Editing a minibinder against the Pseudomonas leucine-responsive regulatory protein

Our target was the leucine-responsive regulatory protein from Pseudomonas, with this sequence: MSETPCWRRLKRLEENGFISRYEAVLNKEALGYGIKAFVQLSVDAHTVEATRELEEKIKSHSGVFSFHNVTGDCDFIIQLICKNIDDYSFFIDKTLRDIPSIRKIKTFISLREITQNNHLNI

The binder started as this 63-residue design: HRKLRLLEEERYSLLFEIPNDNGKLIEEEYFYKSEKARDKAFEVYRENPGDWLAFVKAFIEVQ

A model of the two together, with the target as the first chain:
């Protein structure tokens, strides 16, 4: 009874749908990332084609940690993690500015991350 | 003829118009922790008005 292997217990959770995936929590500083930014986008075209083009280009960028279409005064919010100033500059200049539908870009720099929780806290 | 007054709204930001490679003007707004940080970044812009990379460096470093 108490000798049921851990892998069998995990297997049961997966089969029952309580575990949908496994994720690692990475140490950003050990990986060399020094800048976190929140970037808000406003667009002047809302067609299906313009939206798809924007979403595909942004989600393919490796520094995009989260990407949401939102209600309110902007259309999208991006959480961007960059190694340095050049990495941020490339994202703005070569990823965002080349997207035809973008009208406005707002950037907020994260000064201090107070809490980061990527999972349910039960 | 425009009859506008500047308000002290957005006192922690700078707003620019910047052309992309196709000539479209994009508004880019940069938000600062304080008016002092914004003013330091603005001085970098004033001294180097065509140098967006120098401005971005200041924007990040004053935070």
């Amino acid at each position: 009874m108490s000798e049921t292997p851990c892998w069998r217990r995990l297997k049961r959770l997966e089969e029952n749908g309580f575990i949908s995936r496994y994720e690692a929590v990475l140490n950003k500083e050990a990986l060399g990332y020094g800048i976190k930014a929140f970037v808000q986008l406003s667009v002047d075209a809302h067609t299906v084609e313009a939206t798809r083009e924007l979403e595909e280009k942004i989600k393919s960028h490796s520094g995009v940690f989260s990407f949401h279409n939102v209600t309110g005064d902007c259309d999208f919010i991006i959480q961007l993690i960059c190694k340095n100033i050049d990495d941020y500059s490339f994202f703005i200049d070569k990823t965002l500015r080349d997207i035809p539908s973008i009208r406005k870009i707002k950037t907020f720099i994260s000064l201090r991350e107070i809490t980061q929780n990527n999972h349910l806290n039960i | 003829h425009r009859k506008l007054r500047l308000l002290e709204e957005e006192r922690y930001s700078l707003l620019f118009e910047i052309p992309n490679d196709n000539g479209k003007l994009i508004e880019e707004e940069y938000f600062y922790k304080s008016e002092k940080a914004r003013d330091k970044a603005f001085e970098v812009y004033r001294e180097n008005p065509g140098d967006w990379l120098a401005f971005v460096k200041a924007f990040i470093e004053v935070q």

Every structure and binding outcome here was predicted by computation, and none was measured in an experiment.

Round one put glutamine in place of the binder's Glu28 and arginine in place of Leu53. Glu28 had formed a salt bridge with target Arg97 and rested on target Ile105, while Leu53 had grazed target Ser89. The predicted interface was far less stable, so the starting design remained the running best. Arg53 paired with target Asp86, but neutral Gln28 lost the bridge, which may have mattered more.

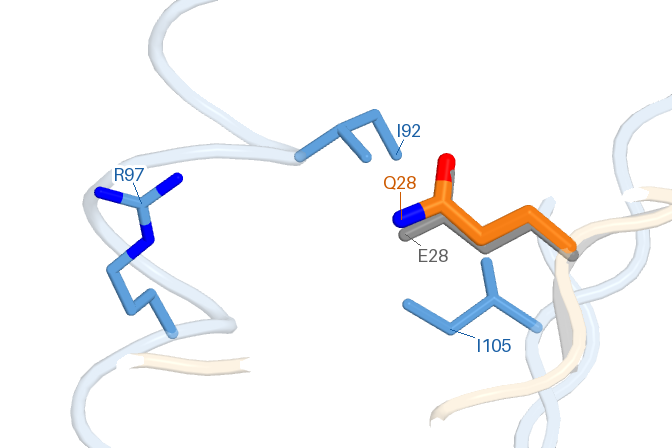
Glutamine (orange) in place of Glu28 (gray), with target Ile92, Arg97 and Ile105 in blue. Each close-up shows one of several predicted models, with close polar atoms joined by dashes; a bond that most other predictions lack is treated as absent in the text.

Round two tried phenylalanine in place of Glu28, the partner of target Arg97, and serine in place of Gln63, which lay against target Ile109. Benchmarked against the running best, the variant ranked far lower for predicted binding. It could not be placed reliably on the target, so blaming the lost charge was only a guess.

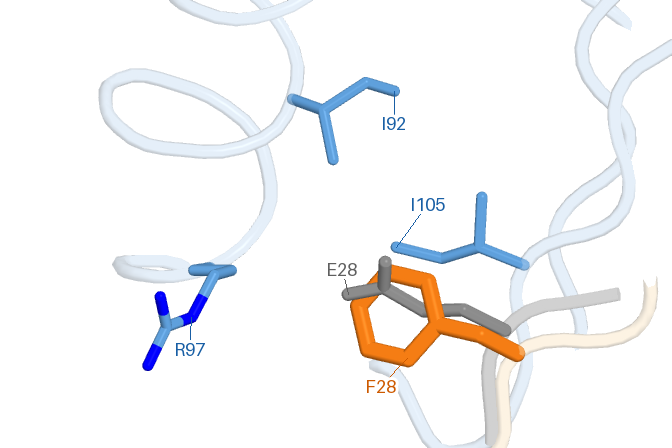
Phenylalanine in place of Glu28, with target Ile92, Arg97 and Ile105.

Round three put aspartate in place of the bridging Glu28 and tyrosine in place of Trp52, which covered Ser89, Ile92, Asp93 and Arg97 on a target helix. Versus the running best, modelled binding was far weaker. Asp28 made no salt bridge, and Tyr52 reached only target Ser89 and Ile92. Both side chains may have been too small for the job.

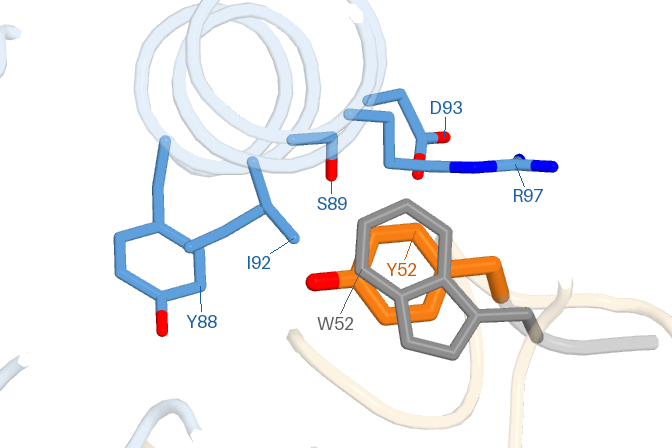
Tyrosine in place of Trp52, with target Ser89, Ile92, Asp93 and Arg97.

Round four brought isoleucine in place of Asp21, which sat near the like-charged target Asp98, and isoleucine in place of Phe59, which touched target Thr107 and Ile109. Following these edits, predicted binding was severely impaired. Ile21 gained contact with target Asp98 and a backbone hydrogen bond to target Arg97, but Ile59 lost target Thr107. Perhaps removing the ring outweighed any relief of repulsion.

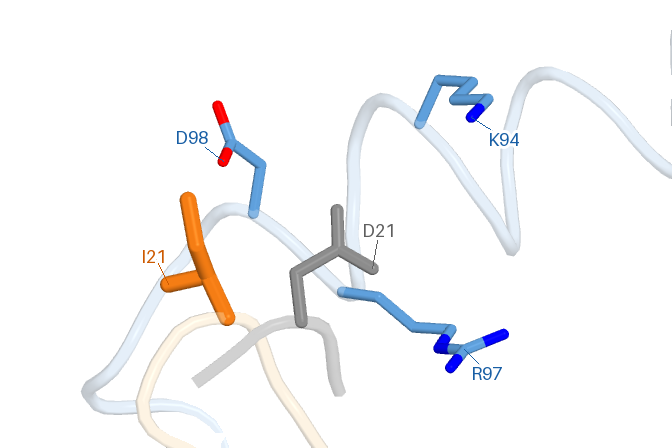
Isoleucine in place of Asp21, with target Lys94, Arg97 and Asp98.

Round five put asparagine in place of Ile26, which leaned on target Arg97 and Ile105, and again tyrosine in place of Trp52 against the target helix. The modelled interface was much less stable. Asn26 touched target Arg103 instead, and Tyr52 missed target Asp93. Poorer packing at either site could have been responsible.

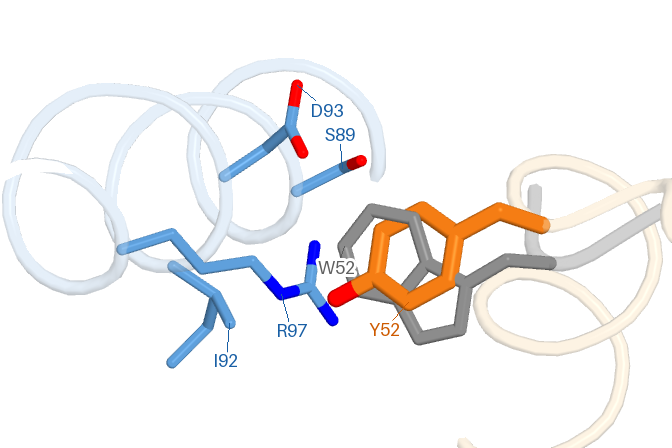
Tyrosine in place of Trp52, beside target Ser89, Ile92, Asp93 and Arg97.

Round six made one edit, tryptophan in place of Phe31, which lay against target Lys106 and Phe108 and shared a backbone hydrogen bond with target Thr107. The variant ranked far below the running best for predicted binding. Trp31 kept all those interactions, so the contacts did not explain the drop.

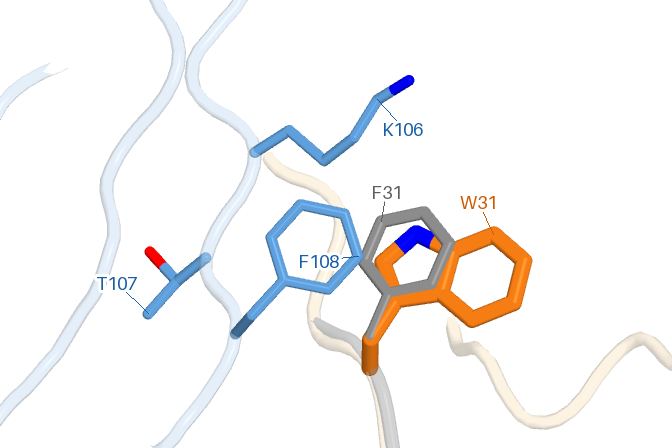
Tryptophan in place of Phe31, with target Lys106, Thr107 and Phe108.

Round seven tried glutamine in place of Lys24 and phenylalanine in place of Tyr30. Lys24 had bridged to target Asp44 and hydrogen-bonded to the backbone of target Pro100 and Ile102; Tyr30 had brushed target Tyr88, Arg97 and Thr107. Against the running best, computed binding was weaker. Both new residues made only glancing contact, and the binder's salt bridges to target Lys104 disappeared. Losing the lysine's polar anchor was a plausible cause.

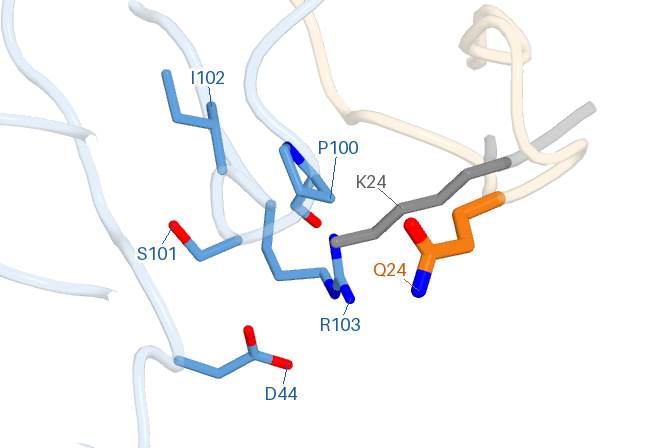
Glutamine in place of Lys24, with target Asp44, Pro100, Ile102 and Arg103.

Round eight put lysine in place of Glu28, reversing the charge that faced target Arg97. Following this edit, the complex showed greatly impaired predicted binding. No trustworthy arrangement emerged, but the edit probably turned an attraction into a repulsion.

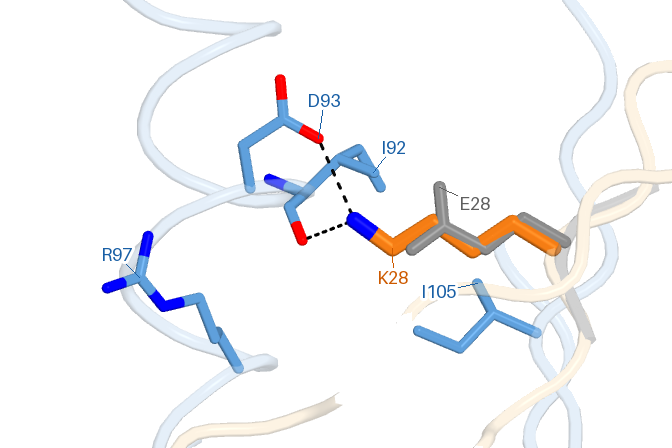
Lysine in place of Glu28, with target Asp93, Arg97 and Ile105.

Round nine combined phenylalanine in place of Leu15, which skimmed target Lys104, with proline in place of Glu28, beside target Arg97 and Ile105. The interface was expected to be far less stable, and its geometry was uncertain. Proline lacks both a charge and a backbone amide hydrogen, so it may have cost the bridge and distorted the binder's strand.

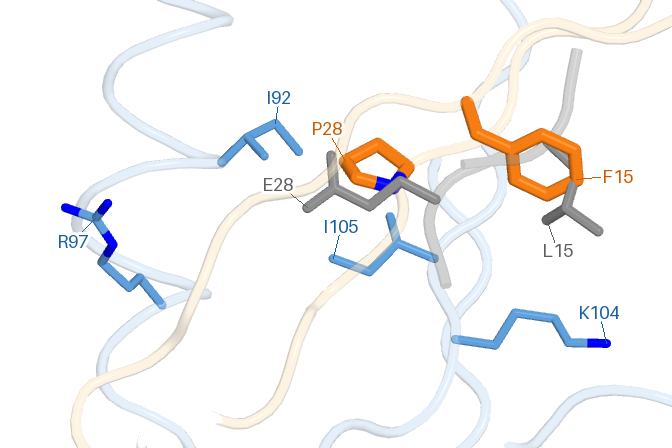
Proline in place of Glu28 and phenylalanine in place of Leu15, with target Arg97, Lys104 and Ile105.

Round ten put tyrosine in place of Phe59 and tryptophan in place of Gln63. Both old residues had touched target Ile109, and Phe59 also target Thr107. Compared with the running best, the variant ranked far lower for modelled binding. There was no dependable pose to inspect, though the added bulk might have crowded this patch.

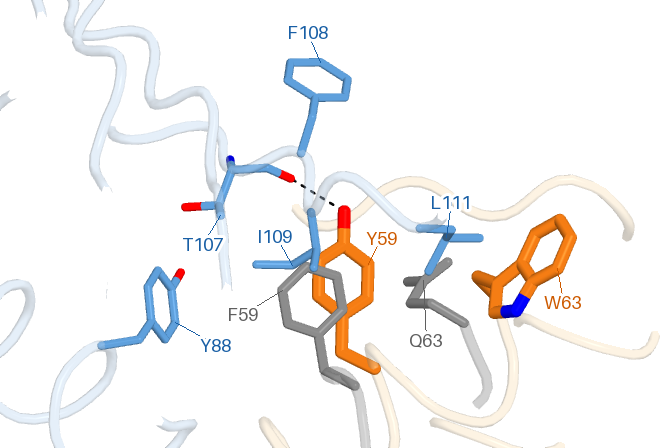
Tyrosine in place of Phe59 and tryptophan in place of Gln63, with target Thr107, Ile109 and Leu111.

Round eleven brought lysine in place of Glu27 and glutamine in place of Glu29. Both glutamates had bridged to target Lys104 while their backbones paired with the target's strand. Versus the running best, predicted binding was weaker. The backbone pairing survived, and Gln29 hydrogen-bonded to target Lys104, but both bridges were gone, suggesting that this lysine preferred an acidic neighbour.

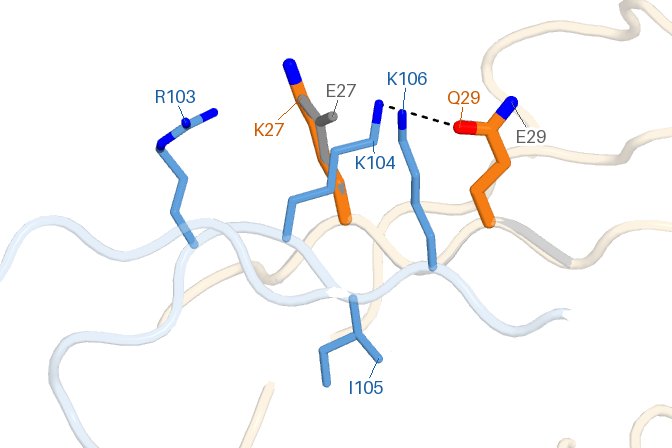
Glutamine in place of Glu29 and lysine in place of Glu27, with target Arg103 through Lys106.

Round twelve tried glutamine in place of Lys33 and tyrosine in place of Leu53, which had scarcely reached target Leu111 and Ser89, respectively. Following these edits, computed binding was impaired. Gln33 settled on target Leu111 and Tyr53 on target Ile85 and Asp86, but binder Trp52 lost target Ser89. The new contacts may have come at the expense of better ones.

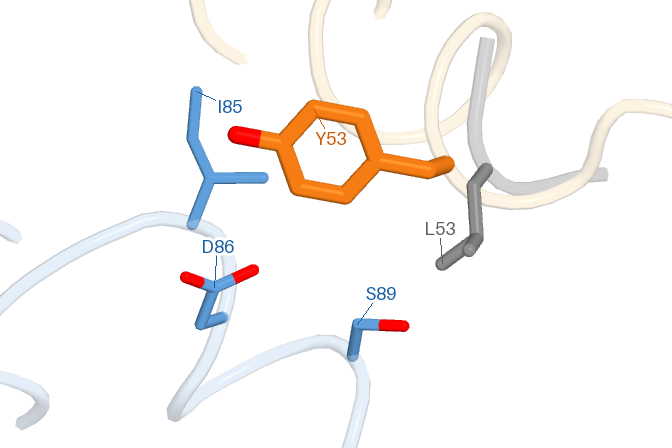
Tyrosine in place of Leu53, with target Ile85, Asp86 and Ser89.

Round thirteen put tryptophan in place of both Glu28 and Glu29, the partners of target Arg97 and Lys104. The predicted interface was far less stable. Trp28 lay against target Ile92 and Ile105, and Trp29 against target Lys104 and Lys106. Apparently that packing could not replace the salt bridges.

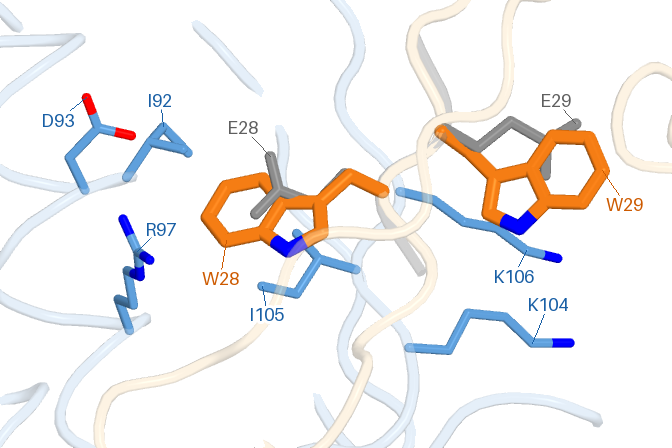
Tryptophan in place of both Glu28 and Glu29, with target Ile92, Arg97, Lys104 and Lys106.

Round fourteen put aspartate in place of Pro49, a binder loop residue with no lasting target contact. The variant ranked higher for predicted binding and became the running best. Asp49 also stayed clear of the target. Elsewhere, binder Arg2 and Lys57 gained bridges to target Asp93 and Asp86, while some other contacts lapsed. The altered loop may have let the following helix settle differently.

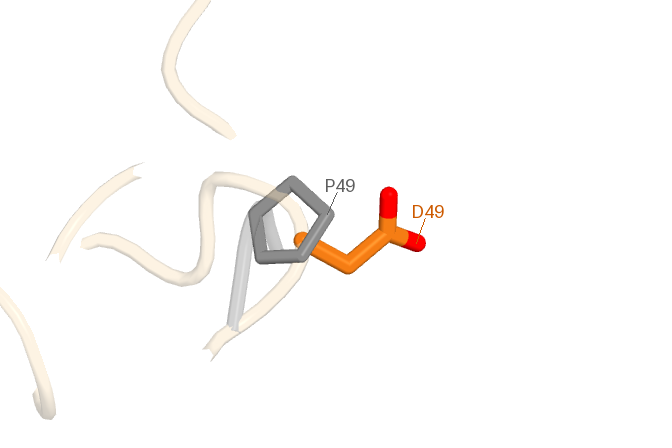
Aspartate in place of Pro49, with no target residue near enough to draw.

Round fifteen, now carrying Asp49, tried aspartate in place of Tyr30, which lightly touched target Tyr88 and Thr107. Against the running best, modelled binding was far weaker, and the edit was dropped. No reliable pose was found. Such faint contacts explained little, though the ring may have supported the binder's own fold.

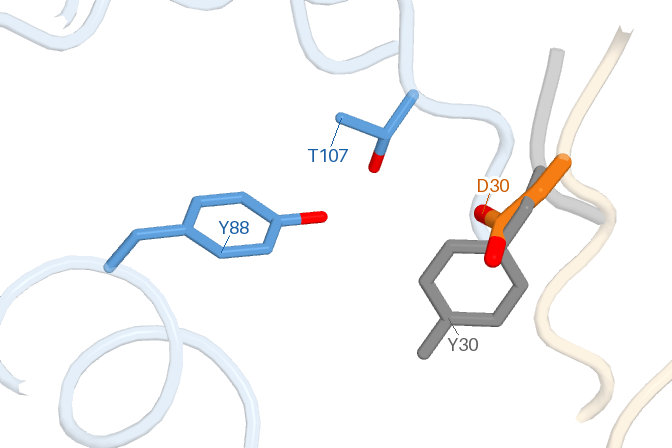
Aspartate in place of Tyr30, with target Tyr88 and Thr107.

Round sixteen put valine in place of Ile26 and leucine in place of Glu27. Ile26 had rested on target Arg97 and Ile105; Glu27 had paired with the target's strand and, in this design, bridged to target Arg103. Following these edits, predicted binding was heavily impaired, and neither was kept. The binder's placement was uncertain, leaving reduced packing and lost charge as possible causes.

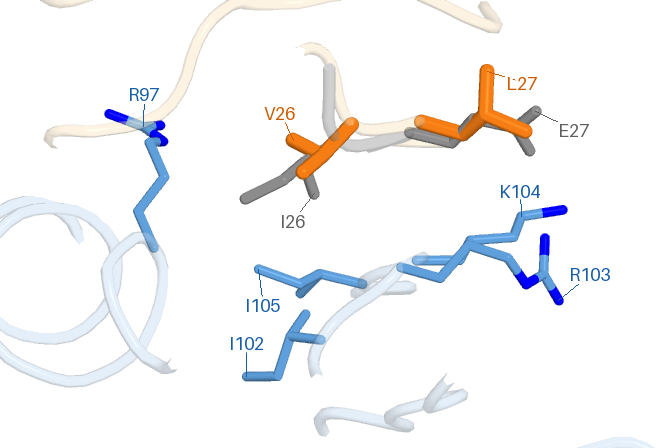
Leucine in place of Glu27 and valine in place of Ile26, overlaid on the earlier design's pose, with target Arg97, Arg103 and Ile105.

Round seventeen tested tyrosine in place of Glu28, still the partner of target Arg97. The computed interface was far less stable, so glutamate stayed. Tyr28 packed against target Ile92 and Ile105, while target Arg97 paired with binder Asp21 and lost contact with binder Ile26 and Trp52. This suggested that Glu28 had held the arginine where those side chains could reach it.

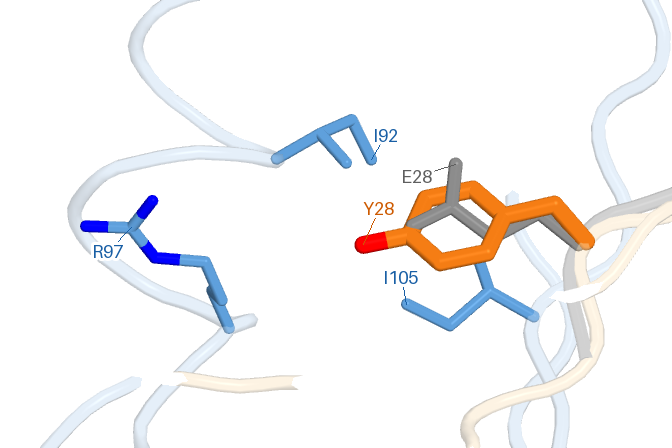
Tyrosine in place of Glu28, with target Ile92, Arg97 and Ile105.

Round eighteen brought lysine in place of Glu8 and aspartate in place of Glu10, both on the binder's first strand and without steady target contact. Benchmarked against the running best, the variant ranked higher for predicted binding, and both edits were carried forward. Neither new residue engaged the target. Binder Lys57, Ile60 and Gln63 regained packing on target Ile85, Tyr88 and Ile109 as other contacts faded, which left the cause unclear.

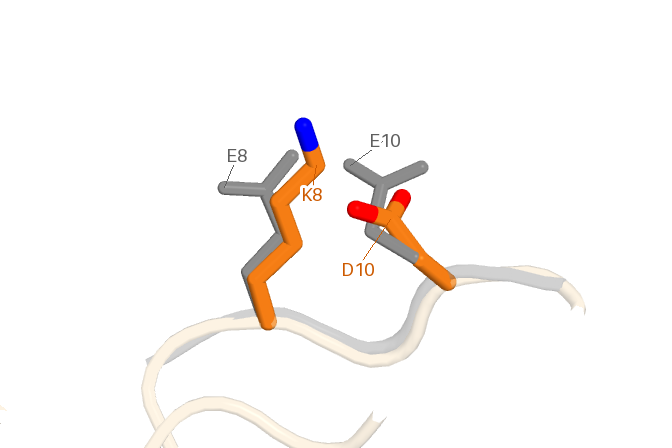
Lysine in place of Glu8 and aspartate in place of Glu10, with no target residue near enough to draw.

Round nineteen put arginine in place of Glu27, which paired with the target's strand and touched its Lys104, and leucine in place of Trp52, which spanned the target helix. Versus the running best, predicted binding was far weaker, and both edits were discarded. Arg27 preserved the old contacts, but Leu52 reached only target Arg97. The missing ring was the likelier cause, though the charge reversal could have contributed.

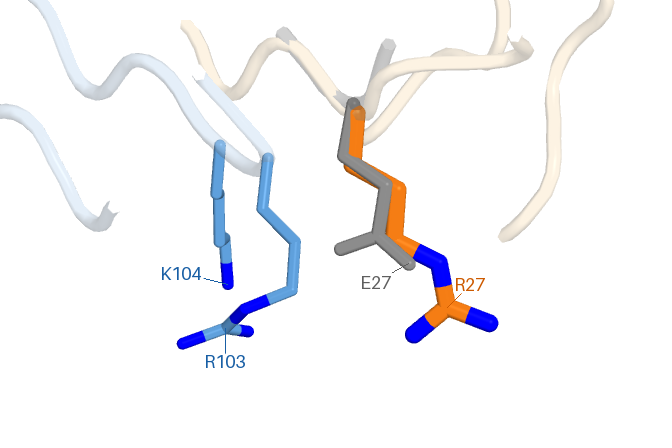
Arginine in place of Glu27, with target Arg103 and Lys104.

The best design overall came from round eighteen, with lysine in place of Glu8, aspartate in place of Glu10 and aspartate in place of Pro49. It ranked far above the start for predicted binding, with a confidently modelled interface and this sequence: HRKLRLLKEDRYSLLFEIPNDNGKLIEEEYFYKSEKARDKAFEVYRENDGDWLAFVKAFIEVQ

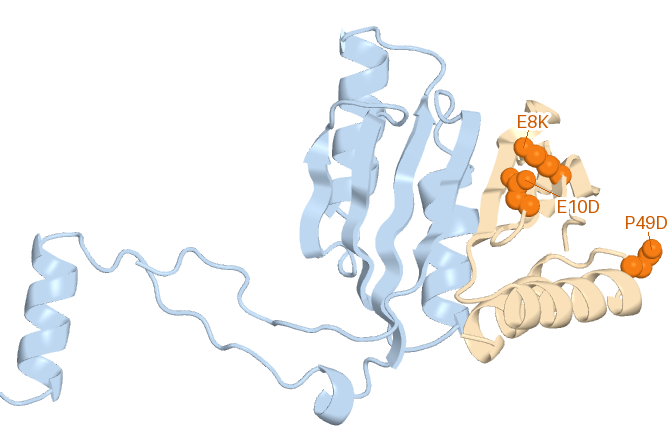
The whole final complex, with the target pale blue, the binder pale orange and side chains that differ from the start as orange spheres.

So what did this target want? The predictions favored a binder strand whose backbone, at positions 27, 29 and 31, paired with target Arg103, Ile105 and Thr107. The clearest side-chain preference was glutamate at binder position 28, apparently for having both the charge and the reach to hold target Arg97. Phenylalanine was also strongly preferred to tryptophan at 31.

Paired edits gave less certain support for the binder's other contacts: lysine at 24 for target Asp44, acids at 27 and 29 beside the target's basic strand, isoleucine at 26, a broad tryptophan at 52 across the target helix, and phenylalanine at 59. Binder Val56 and Ile60, never edited, completed the hydrophobic patch around target Tyr88.

The predictions argued against trading salt bridges for aromatic bulk, shrinking the main packing residues, or putting aspartate at binder position 30. They favored keeping the contact residues intact and tuning positions away from the interface, where the gains appeared to be indirect.